The starting design was a 126-residue nanobody (VHH) directed at an EthD domain-containing protein from Aureobasidium.

Target sequence: MVFIVSALYKKTENFKLDYYKDHHMPLAMERFKSFGLKSYKISELNSEVSQGYAVHTIMEWDSEEGMMKGFAEHGQEMRDDLDNFSDVEPVGLQPSTSLE

Starting nanobody: QVQLVESGGGLVQAGGSLRLSCAASGLTFSDYNTAWFRRAPGKEREFVAAISKLGGSTYYADSVKGRFTISRDHAKNTVSLQMNSLRPEDTAVYYCAATGSFSGFQFFLDFGYDYWGQGTRVTVSA

All structures and binding outcomes here were computed, and none was measured. Residues are numbered sequentially along each chain, not by an antibody scheme.

The nanobody sat on the target mainly through CDR3. Its Gly104, Phe105 and Gln106 reached the target's strands, while Phe107 through Phe111 lay along a helical surface running from target Met68 to Arg79. Tyr59 of CDR2 and a few framework residues also met the helices. Each round was compared with the incumbent, the best design up to that point.

## Round 1: Q106A

Gln106 in CDR3 hydrogen-bonded to the backbone of target Pro90 and Gly92. With alanine in its place, predicted affinity was sharply lowered, and the starting design stayed. The variant could not be placed reliably on the target, probably because a methyl group cannot supply those hydrogen bonds.

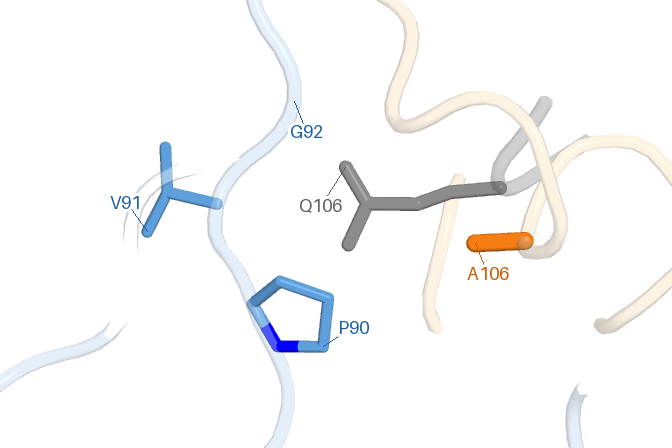
Q106A beside target Pro90, Val91 and Gly92, with the old side chain gray, the new one orange and target residues blue. In every panel, a dashed line is a polar contact in that particular model; the text goes by what most predictions agree on, which may be fewer bonds.

## Round 2: L109W

Leu109 in CDR3 rested against target Gly75. When L109W was introduced, the modelled complex was tighter, and the variant became the incumbent.

Trp109 reached target Phe71, Met78, Arg79 and Pro90 and hydrogen-bonded to the Gly75 backbone, while binder Phe111 picked up target Leu82. Glycine leaves open space on a helix surface, and the indole likely filled it while offering an NH donor that leucine lacks.

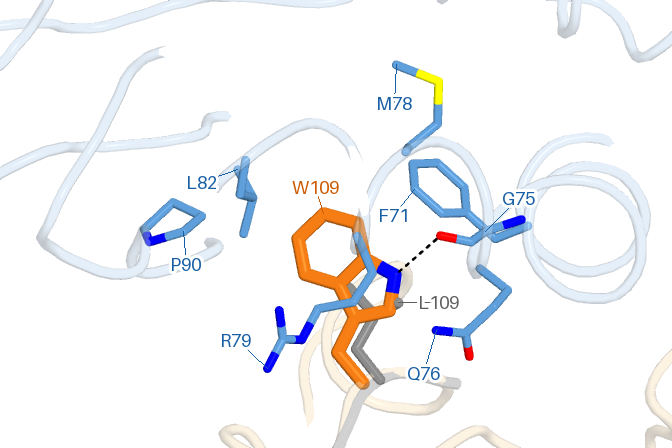
L109W among target Phe71, Gly75, Met78, Arg79 and Pro90.

## Round 3: F105Y

Phe105 in CDR3 occupied a nonpolar patch formed by target Val5, Ala7, Phe71, Pro90 and Gly92. Predicted binding under F105Y was impaired, so the change was dropped.

Tyr105 gained target Met67 but lost Ala7 and Pro90, and binder Gln106 lost its contact with target Val91 and its hydrogen bond to Gly92. The added hydroxyl may have fitted poorly, shifting the ring and its neighbour.

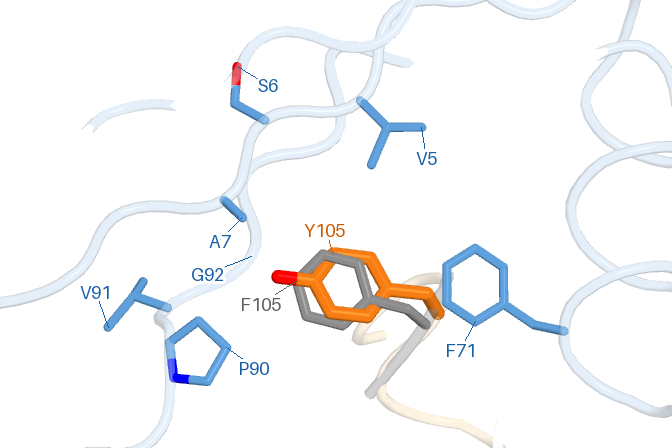
F105Y with target Val5, Ala7, Phe71, Pro90 and Gly92.

## Round 4: F107N

Phe107 in CDR3 lay against target Met68. When it came to asparagine here, computed binding got much worse, and the incumbent stood. No dependable bound arrangement emerged. A small polar amide was presumably a poor partner for methionine's greasy side chain.

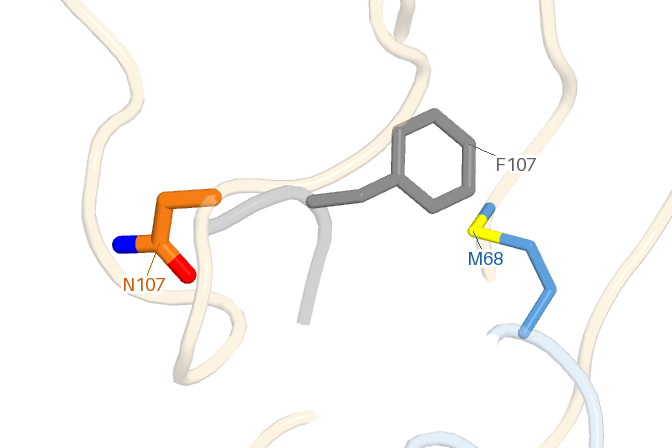
F107N near target Met68, with the variant laid onto the earlier design's pose.

## Round 5: N33F

Asn33 in CDR1 had no consistent contact with the target. What N33F did was boost predicted binding, and it was carried forward alongside L109W.

Phe33 settled on target Met68, although binder Phe102 left that residue and binder Phe111 left target Leu82. Aromatic rings pair well with methionine, and the new contact apparently outweighed the losses.

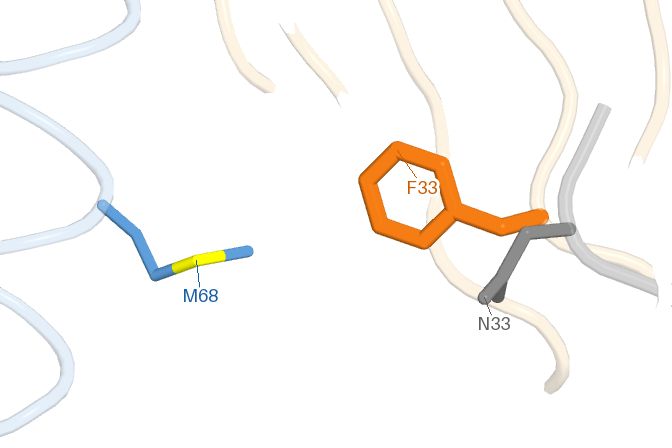
N33F beside target Met68.

## Round 6: F105W and D110W

Binder Phe105 filled the patch around target Val5, Ala7 and Phe71, and Asp110, also in CDR3, formed a salt bridge with target Arg79. With tryptophan at both positions, expected affinity fell far below the incumbent's, and neither change was kept.

The complex had no trustworthy geometry. Crowding at 105 and loss of the charge pair at 110 were both plausible causes, which this round could not separate.

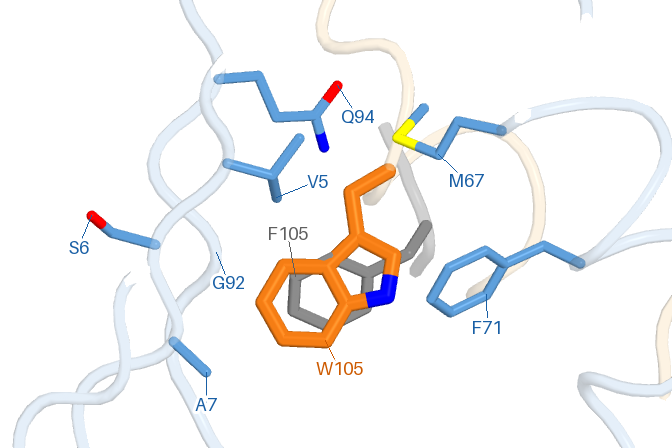
F105W among target Val5, Ala7, Met67, Phe71 and Gly92.

## Round 7: Y59W

In the incumbent, Tyr59 of CDR2 hydrogen-bonded to target Glu65 and lay across Met68, Lys69 and Ala72. Once Y59W was introduced, the predicted complex was weaker, and tyrosine was retained.

Trp59 touched only Met68, and binder Phe33 lost its hold on that residue. The bulkier ring lacked the hydroxyl that suited Glu65 and may also have disturbed the packing around the methionine.

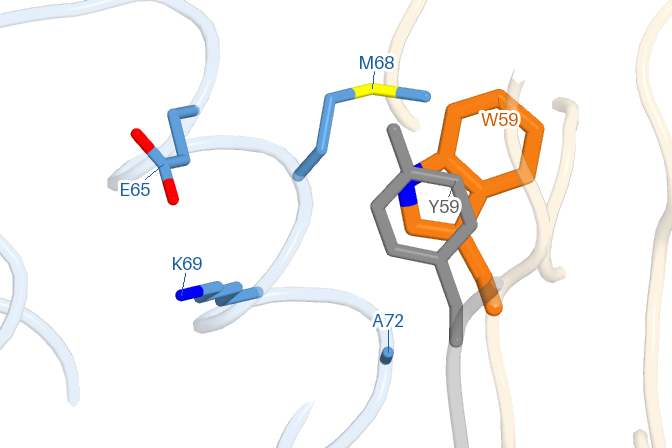
Y59W with target Glu65, Met68, Lys69 and Ala72.

## Round 8: Y59V

The same binder tyrosine, spanning target Glu65 to Ala72, was changed to valine. Modelled binding was severely impaired, and the incumbent stayed. The variant's position on the target was uncertain. Valine cannot make the side-chain hydrogen bond and was probably too short to cover the helix.

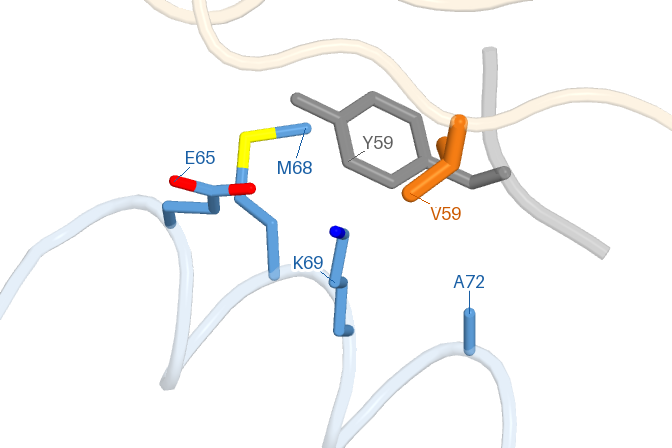
Y59V facing target Glu65, Met68, Lys69 and Ala72.

## Round 9: D110Y

Binder Asp110, the salt-bridge partner of target Arg79, was now changed alone. With tyrosine there, predicted binding got far worse, and the change was discarded. No reliable complex was obtained. Losing the negative charge was a likely cause, though the ring's bulk may have contributed.

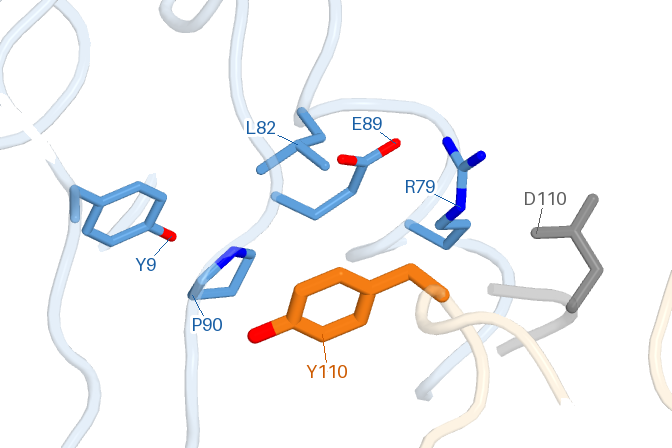
D110Y laid onto the earlier design's pose, near target Tyr9, Arg79, Leu82 and Glu89.

## Round 10: F108L

Phe108 in CDR3 covered target Met68, Phe71 and Ala72. The effect of F108L was to reduce computed binding greatly, so phenylalanine stayed. The variant had no well-defined placement, which suggested that hydrophobicity alone could not replace a broad, flat ring on this helix.

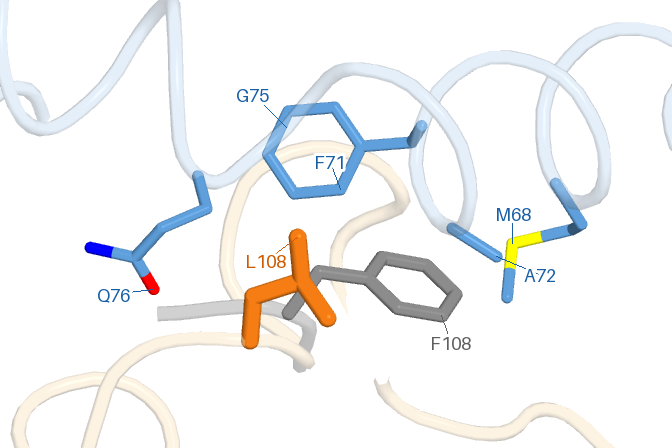
F108L against target Met68, Phe71 and Ala72.

## Round 11: F108T

Threonine was tried in place of the same binder ring over target Met68, Phe71 and Ala72. Relative to the incumbent, predicted affinity was lowered, and the change was not kept.

Thr108 only grazed target Phe71, Ala72 and Gly75. Binder Phe105 traded target Pro90 for Met67, and framework Glu46 and Phe47 lost target Gln76. Both replacements at 108 pointed to a need for the ring, but the contacts did not explain why threonine cost less than leucine.

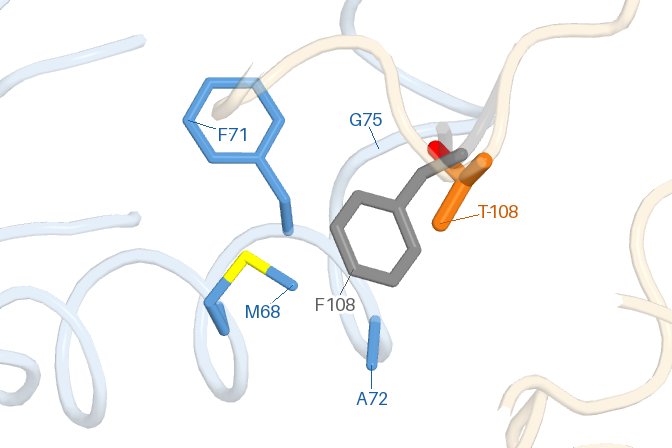
F108T with target Met68, Phe71, Ala72 and Gly75.

## Round 12: F111Q

Phe111 in CDR3 leaned on two charged target residues, Arg79 and Glu89. When F111Q was introduced, the modelled complex was about as tight as before, and the incumbent held.

Gln111 hydrogen-bonded to target Glu89 and the Pro90 backbone. Binder Trp109 gained target Leu82 but lost packing against Phe71 and Gly75, and binder Asp110 came near the like-charged Glu89. The gains and costs may have cancelled.

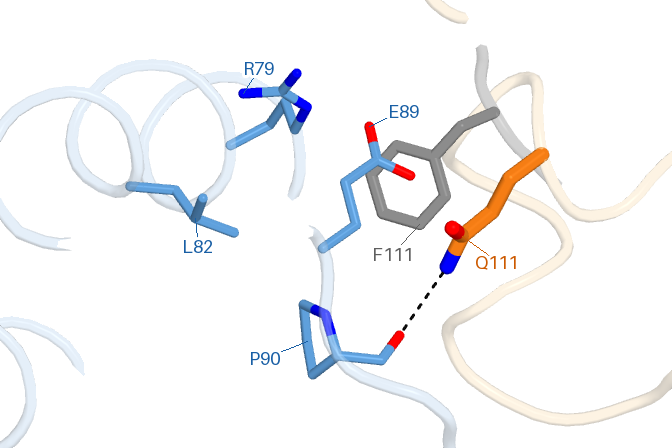
F111Q near target Arg79, Leu82, Glu89 and Pro90.

## Round 13: W109F and F111S

Binder Trp109 contacted target Phe71, Gly75, Met78, Arg79 and Pro90, while binder Phe111 touched Arg79 and Glu89. Predicted binding under W109F with F111S was heavily impaired, and the pair was set aside.

No convincing bound structure resulted. Phenylalanine could not keep the indole's hydrogen bond to Gly75, and serine removed a ring nearby, but this round alone could not apportion the loss.

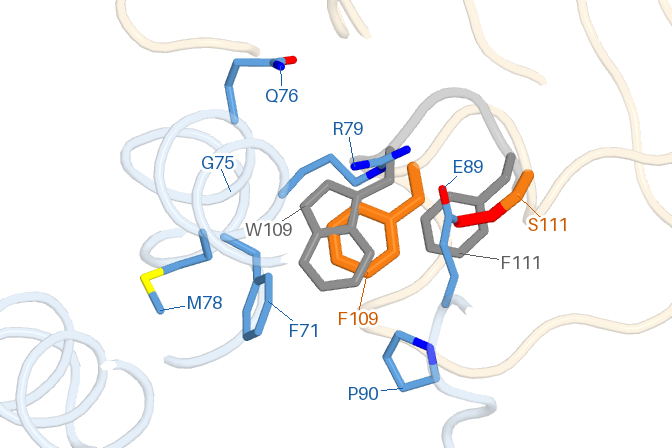
W109F and F111S among target Phe71, Gly75, Arg79, Glu89 and Pro90.

## Round 14: F105T

Binder Phe105, seated among target Val5, Ala7, Phe71, Pro90 and Gly92, was changed to threonine. Computed binding got much worse, leaving the incumbent in place. The binding geometry was unresolved. A short, partly polar side chain likely left the nonpolar patch unfilled.

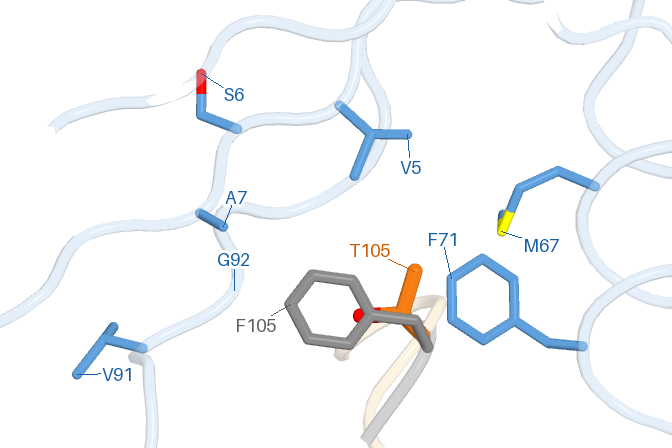
F105T with target Val5, Ala7, Phe71 and Gly92.

## Round 15: F111S

Binder Phe111, against target Arg79 and Glu89, was changed to serine with Trp109 left intact. What this did was strengthen predicted binding, and F111S joined L109W and N33F in the incumbent.

Ser111 hydrogen-bonded to target Glu89, and Trp109 gained Glu89 while losing Phe71. Binder Phe47 and Gln106 also gave up contacts with target Gln76 and Val91, respectively. Glutamine had bonded to Glu89 without a net gain, so serine's small size probably mattered too. The result also implicated W109F in the round 13 loss, at least in combination with serine.

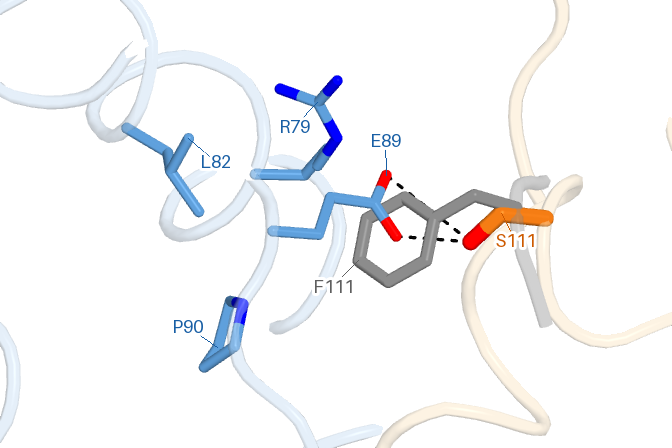
F111S beside target Arg79, Leu82, Glu89 and Pro90.

## Round 16: F102S and F107L

In CDR3, Phe102 no longer had a lasting target contact, and Phe107 still lay on target Met68. With F102S and F107L together, expected affinity was raised, and both were kept.

Ser102 made no consistent contact, and Leu107 stayed on Met68, so the contacts did not explain the gain, and neither change could be credited alone. Leucine did preserve the nonpolar character that asparagine had removed.

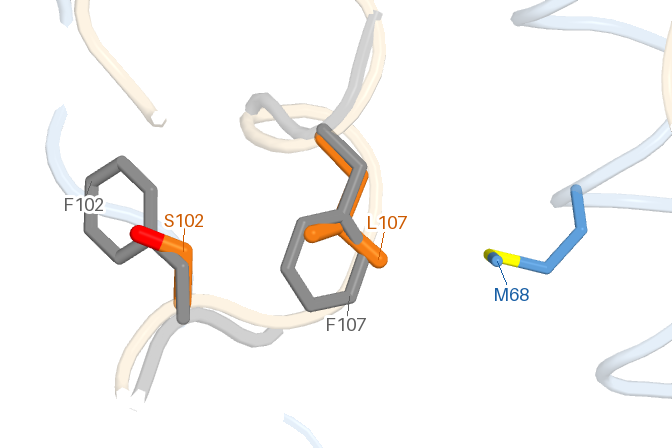
F107L and F102S with target Met68.

## The resulting design

The best design overall came from round 16 and carried N33F, F102S, F107L, L109W and F111S. It was predicted to bind far better than the start, with a confidently modelled interface.

Final nanobody: QVQLVESGGGLVQAGGSLRLSCAASGLTFSDYFTAWFRRAPGKEREFVAAISKLGGSTYYADSVKGRFTISRDHAKNTVSLQMNSLRPEDTAVYYCAATGSSSGFQLFWDSGYDYWGQGTRVTVSA

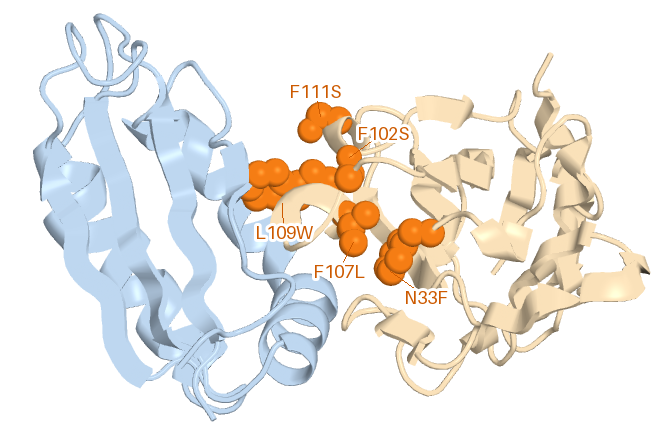
The whole final complex, with the target pale blue, the binder pale orange and side chains that differ from the start as orange spheres.

## What the target wants

The predictions favored nonpolar cover for the helical face around target Met68, Phe71 and Ala72. On the binder, that meant phenylalanine at 33 and 108, a hydrophobic residue such as leucine or phenylalanine at 107, and tyrosine at 59, which also bonded to target Glu65. The patch around target Val5 and Ala7 preferred phenylalanine at binder position 105. Between target Gly75 and Pro90, the favored pairing was binder Trp109, for its breadth and backbone hydrogen bond, with a small polar Ser111 facing target Glu89.

The predictions also favored keeping binder Gln106 and Asp110. The replacements tried were very costly, although neither residue's earlier contacts appeared in the final interface. Changes to avoid were tyrosine or threonine at 105, asparagine at 107, loss of the ring at 108, tryptophan or valine at 59, and probably phenylalanine at 109.